# Shaping a minibinder against a bacterial response regulator

The target was a response regulator from Sphaerotilaceae, or possibly one domain of it: MNTTDAALPVLVVGADRATAELLREWLADSGCAVEEDPSRGSGPGRYALIVVDVPYPRQGKTEPLQRMAHEYPGTPVIALSPTFHPSVEPSGEAARALGVHAVLPKPLHRGTLVAAAHRLLQLPPPPP

The starting design was a 63-residue minibinder: SKRDFVIRELRRAFEEEPDADENSPLWRYHASELAAINGMPRAEVVRLMREIRAEVRRERAAQ

Modelled complex:
């Protein structure tokens, strides 16, 4: 009910159903509306945030990241992968090397995911 | 060990969401993801999930 007044569109790419459902649940209280199918156009401003599930980003499996940057210029991107080191700095060297705004290791942790999303969406720090 | 890693992640998950059960997105996510990351049978991960969830819930009830 309250999320429809100022819903922030978030695109989730490459994730399986379990992961997409988890992200939808975790981001619901932040006023986010998660979409998995980008059938409506491209361009800047279509989405407030993009989350890309990338299993092996170092082995040339970064095509989805390059596609998102091309189709949605200026839109912040979070890359998820089990191959990121558990201690990786989200907006550090790994993010810069991939051309994304943050990287998060899998398995995902709620606090870390929500905090990164709020930072990139320019929302206040998440409540408890 | 792979088992120790899985147990630590499950404890963290259920401590953050103690009411999650087999119907929740958290449960489905961890069952699949931890099995894949560690090359473990999904059934083994689910068995651990049941044990660890019960353990975390008992610890919280005792506090």

The site on the target joined a helical face, bearing T19, E21, L22, E25 and W26, to a loop running from K106 to H109. Target residues D16, P82, R110 and G111 lay around its edges. The binder approached with its first two helices and the loop between them.

Every structure here was predicted, and every verdict on binding was computed from those structures rather than measured. Each round made substitutions in the best design so far, called the template, and was judged against it.

## Helix 2 at target E21 and P82

Round 1 made R28F in helix 2 of the binder, where the arginine formed a salt bridge with target E21. In a word, the prediction for R28F was worse, and by a wide margin. The variant could not be placed on the target with confidence. Phenylalanine has no charge to offer a glutamate, so losing the ion pair was a plausible cause, and the template kept R28.

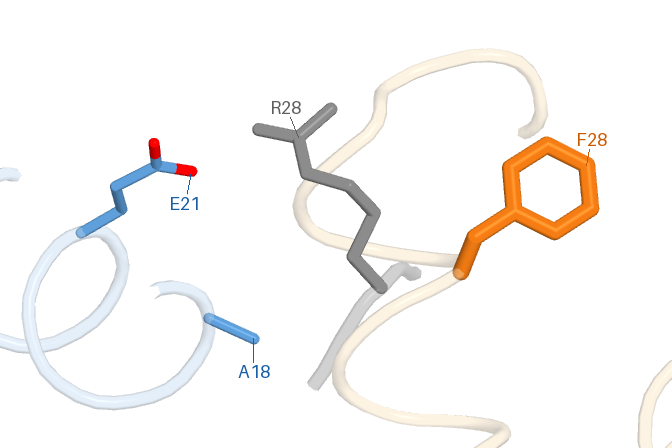
R28F beside target A18 and E21, overlaid on the template's pose, with the old side chain gray, the new one orange and target residues blue. Dashes in these pictures mark polar contacts in a single prediction; the text counts only contacts that most of the models share.

Round 2 made I37M farther along the same helix, where isoleucine rested against target P82. Modeling suggested that the binder lost much of its affinity, and no reliable bound arrangement emerged. Both residues are hydrophobic, but methionine is longer, unbranched and more flexible, so shape may have mattered more than greasiness. I37 stayed.

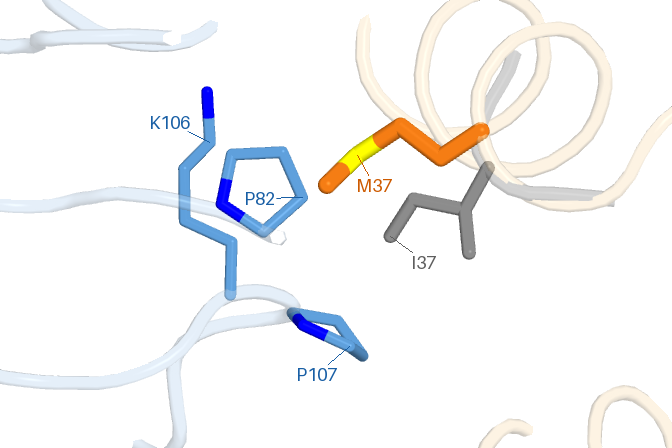
I37M overlaid on the template's pose, near target P82, K106 and P107.

## Around target L22, W26 and H109

Round 3 made E16Q/E17W at the end of binder helix 1 and in the following loop. Binder E16 only grazed target R110 and G111, while E17 formed a salt bridge with target R110 and a hydrogen bond with target W26, close to the like charge of target E25. The change sharply decreased predicted affinity and left the pose uncertain. Two negative charges had gone and a bulky ring had arrived, so neither substitution could be blamed alone. Both were dropped.

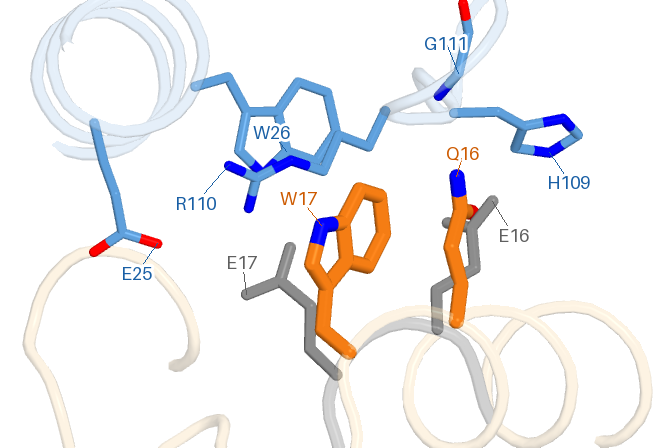
E16Q/E17W overlaid on the template's pose, with target E25, W26, H109, R110 and G111.

Round 4 made L26F in helix 2, where the binder's leucine packed against target L22. The variant was predicted to bind about equally well. The phenylalanine only brushed L22, which suggested that close packing at this position contributed little. With nothing gained, the template was unchanged.

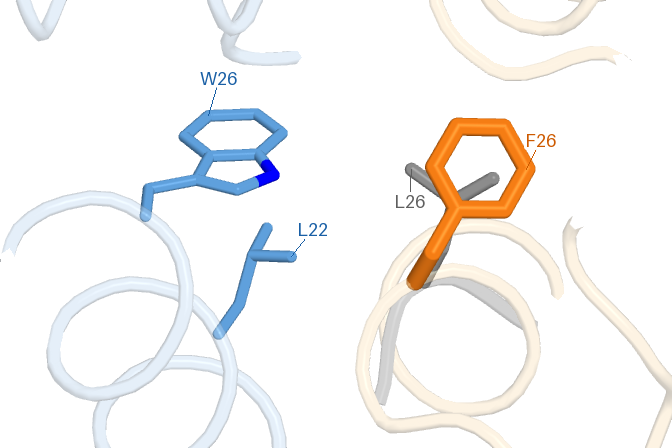
L26F with target L22 and W26.

Round 5 made R12Q/D21T. Binder R12, in helix 1, lay against target H109 and hydrogen-bonded to it, whereas binder D21, in the loop, had no lasting contact with the target. The variant was expected to leave the binder better able to bind, and it became the template. Q12 kept both interactions with H109, and T21 remained out of contact, so the contacts did not explain the gain. A neutral amide could evidently do the arginine's job, but the credit belonged to the pair.

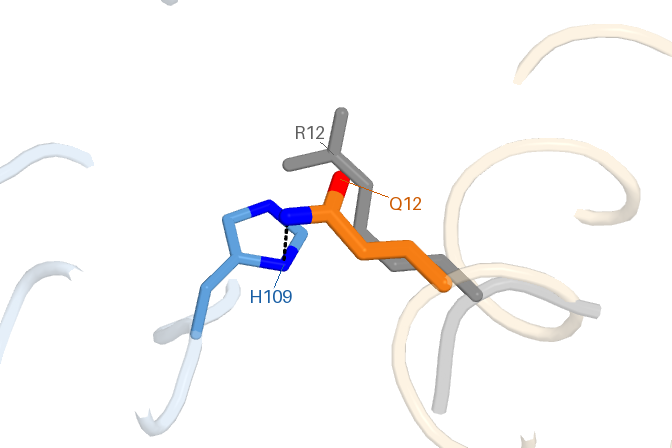
R12Q beside target H109.

## Charges and rings around the K106–G111 stretch

Round 6 made E33D in helix 2, where the glutamate lay along target K106 and formed a salt bridge with it. Computed affinity fell far below the template's, and E33 was retained. The aspartate made only glancing contact with target K106 and P107. It kept the charge but was one methylene shorter, which may have left its carboxylate poorly placed. Aspartate is also less comfortable in a helix.

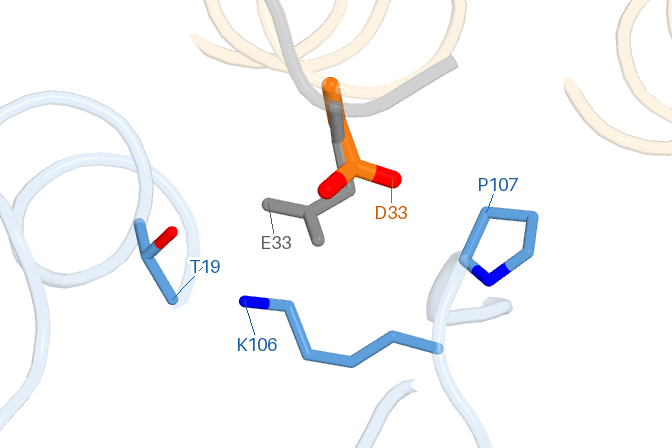
E33D with target T19, K106 and P107.

Round 7 made E17K, reversing the charge of the loop residue that touched target W26 and R110, bonded to both and sat near target E25. The one-word summary of this prediction was neutral. The lysine found no steady partner. Hydrogen bonds also vanished between binder Q12 and target H109, and between binder E16 and the backbone of target R110 and G111. Relief of repulsion from E25 may have offset these losses, or these exposed bonds may have been worth little. The template kept E17, although its salt bridge now looked dispensable.

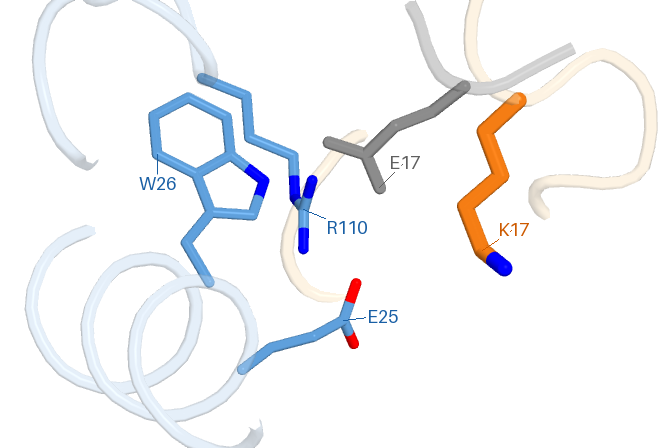
E17K with target E25, W26 and R110.

Round 8 made Y29F in helix 2. The tyrosine nestled among target T19, L22, K106, P107 and L108, and hydrogen-bonded to the L108 backbone. According to the modeling, the binder suffered a large loss of affinity and no longer had a dependable pose. Only a hydroxyl had been removed, which pointed to that hydrogen bond as an anchor. A backbone polar group covered by a ring is costly to leave without a partner. Y29 stayed.

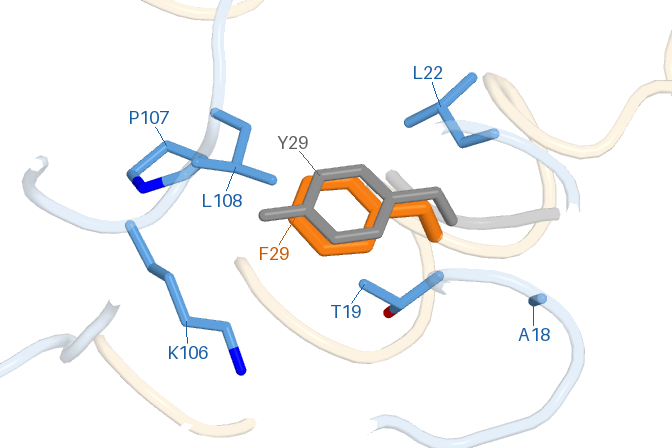
Y29F among target A18, T19, L22, K106, P107 and L108.

Round 9 made E33S, again replacing the glutamate paired with target K106. This change left predicted affinity about the same, and it was not adopted. The serine barely reached target P107, and binder Y29 lost its packing against K106. Since serine gave up the salt bridge at no apparent cost, loss of that bridge could not by itself account for E33D. A misplaced charge may have been worse than none, though the contacts did not settle the matter.

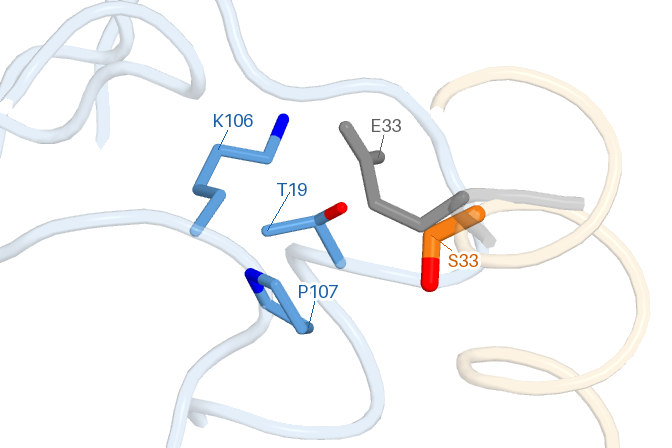
E33S with target T19, K106 and P107.

## Helix 2 across the helical face

Round 10 made S32K, at a helix 2 position where serine had no consistent contact with the target. The variant probably bound better, going by the prediction, and it became the template. The lysine packed against target D16, formed a salt bridge with it and hydrogen-bonded to target T19. Its length apparently brought unused polar partners within reach, outweighing the proximity of positively charged target K106.

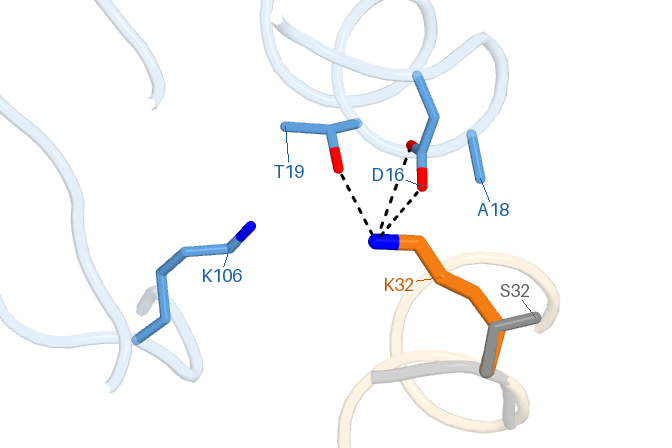
S32K with target D16, A18, T19 and K106.

Round 11 made Y29W/H30I. Binder Y29 held its place between the target's helical face and the L108 backbone, while binder H30 lightly touched target P107 and L108. The pair was predicted to leave the binder far less able to bind, with no convincing pose, and it was discarded. Tryptophan is larger than tyrosine and cannot put a donor in the same spot, which fitted the lesson of Y29F. The isoleucine's share could not be separated out.

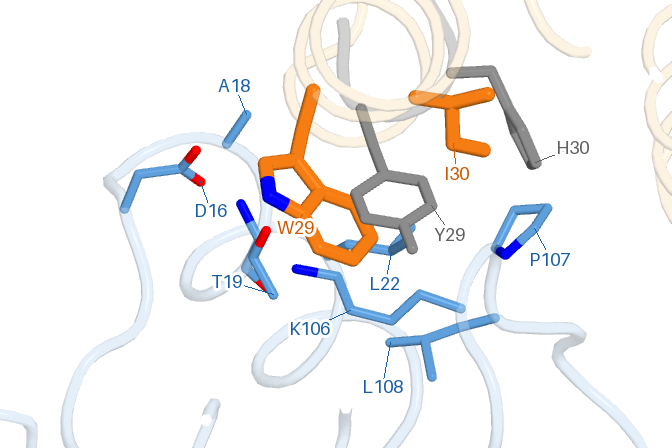
Y29W/H30I overlaid on the template's pose, with target D16, A18, T19, L22, K106, P107 and L108.

Round 12 made P25R/R28M in helix 2. Binder P25 sat against target E21, L22 and E25, and R28 paired with target E21. Modeled affinity decreased relative to the template, which stood. R25 touched the same residues as the proline and formed salt bridges to both glutamates, but M28 made no stable contact. Packing was also lost between binder E16, L26 and Y29 and target R110, L22 and K106, respectively. The new salt bridges apparently could not make up for losing the rigid proline, the original arginine, or both.

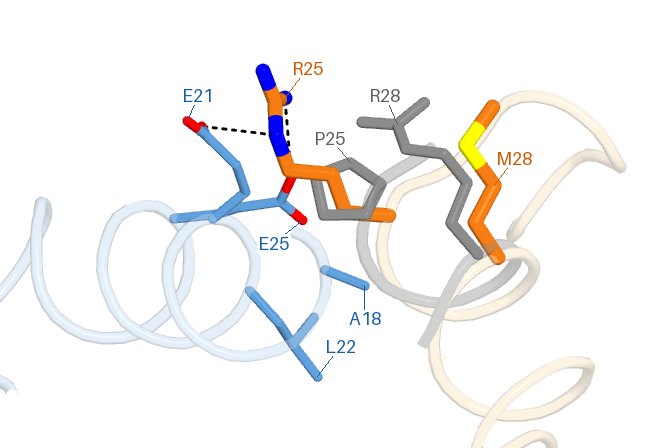
P25R/R28M with target A18, E21, L22 and E25.

Round 13 made Y29H/I37W, replacing the hydrogen-bonded tyrosine and an isoleucine that, in this template, contacted target P82, K106 and P107. Summed up briefly, the forecast was much worse, and the binder's placement was unresolved. Histidine probably fell short of the L108 backbone, and tryptophan may have been too bulky, but this round could not divide the blame. Neither was kept.

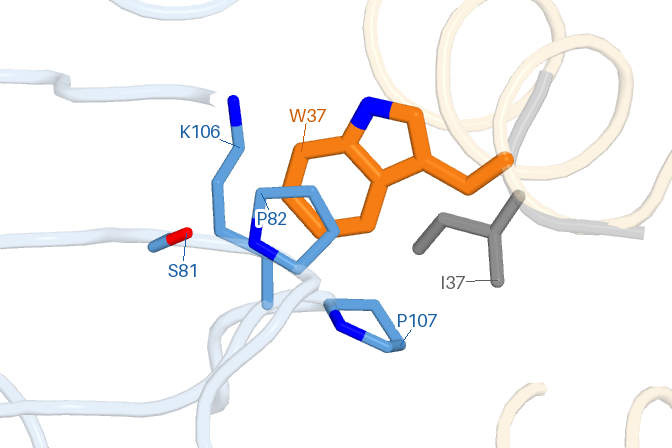
I37W overlaid on the template's pose, near target S81, P82, K106 and P107.

Round 14 made P25G/E33N. Binder P25 covered target E21, L22 and E25, while E33 paired with target K106 and lay near the like charge of target D16. Modeling suggested a steep loss of affinity, so the template stayed as it was. G25 made a backbone hydrogen bond to target E25 but lacked the proline's packing, and N33 only skimmed target D16, T19 and K106. Binder Y29 also lost its packing on K106, and binder K32 its hydrogen bond to T19. Glycine may have loosened the helix, but asparagine could also have contributed, since it resembles the poorly tolerated aspartate in shape.

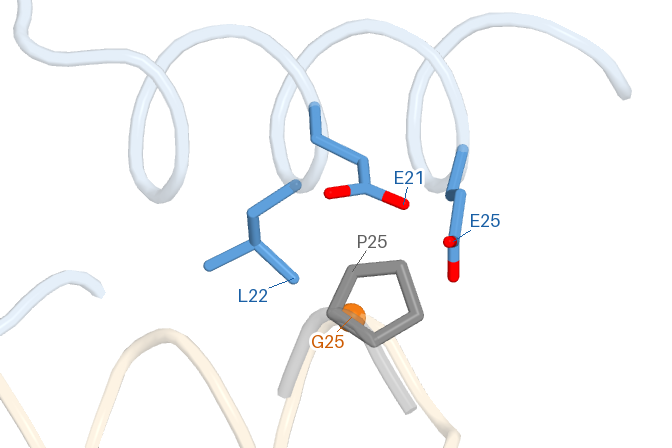
P25G with target E21, L22 and E25.

## Against the target's prolines

Round 15 made I37F, replacing the isoleucine that bridged target P82, K106 and P107. The substitution decreased predicted affinity and was set aside. Phenylalanine kept only the P82 contact, while binder K32 lost its hydrogen bond to target T19 and binder E33 its packing on K106. The flat ring seemed to fit less well than a compact branched side chain, and may have shifted its neighbors.

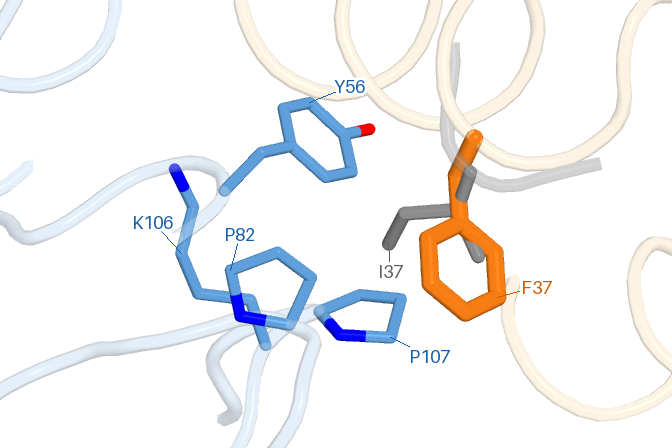
I37F with target Y56, P82, K106 and P107.

Round 16 made I37W on its own, at the same isoleucine. The variant was predicted to bind far worse, and I37 remained. Tryptophan likewise packed only on target P82, and the hydrogen bond from binder K32 to target T19 again disappeared. This substitution alone could therefore have caused a drop like that of round 13. Together with methionine and phenylalanine, it suggested a spot that wanted isoleucine's shape and did not reward extra length or bulk.

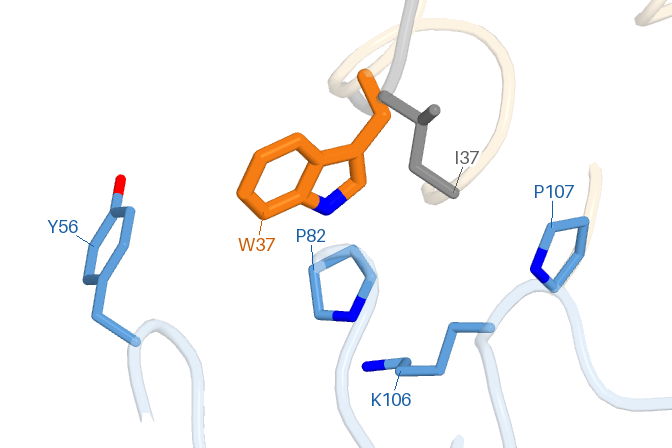
I37W with target Y56, P82, K106 and P107.

Round 17 made H30F in helix 2, where histidine had only slight contact with target P107 and L108. The variant was expected to be better able to bind, and it became the template. F30 packed against target P107 and H109, and binder E9 and E33 gained packing on H109 and P107, respectively. In exchange, binder Q12 lost its hydrogen bond to H109, and binder E16 and L26 lost packing on target R110 and L22. A nonpolar ring probably suited the proline and histidine rings better than the smaller, polar imidazole had.

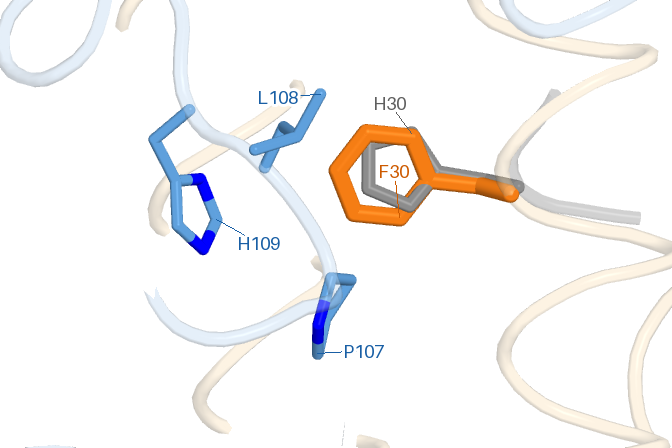
H30F with target P107, L108 and H109.

## The whole interface

The best design carried R12Q/D21T/H30F/S32K. It was predicted to bind far better than the starting design, with a confidently modeled interface.

Its sequence was: SKRDFVIRELRQAFEEEPDATENSPLWRYFAKELAAINGMPRAEVVRLMREIRAEVRRERAAQ

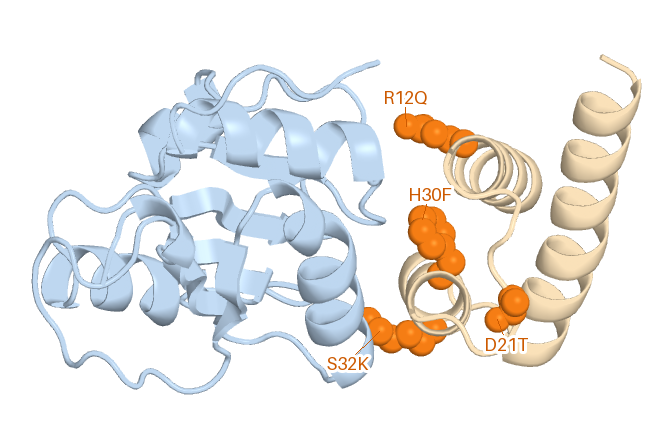
The final complex, with the target pale blue, the binder pale orange and side chains that differ from the start shown as orange spheres.

The predictions favored a binder built around tyrosine at position 29, with its ring between target T19, L22 and P107 and a hydrogen bond to the L108 backbone. Around it they favored nonpolar cover for the target's loop: phenylalanine at 30 against P107 and H109, and compact isoleucine at 37 against P82, K106 and P107. Binder F5, E9 and L34 also touched P107, but were never varied.

Along the acidic side of the site, the predictions favored long, positive side chains, with arginine at 28 for target E21 and lysine at 32 for target D16. Proline at 25 was best kept, although it was only ever replaced alongside another residue. Glutamine at 12 and threonine at 21 were favored as a pair. There was more freedom at binder positions 17, 26 and 33, which accepted lysine, phenylalanine and serine, respectively.

The predictions argued against removing the hydroxyl at 29, putting a longer or bulkier residue at 37, trading the arginine at 28 for a hydrophobic residue, or shortening the glutamate at 33 to aspartate. They favored keeping the closely fitted residues intact and extending side chains that had nearby target surface still unused.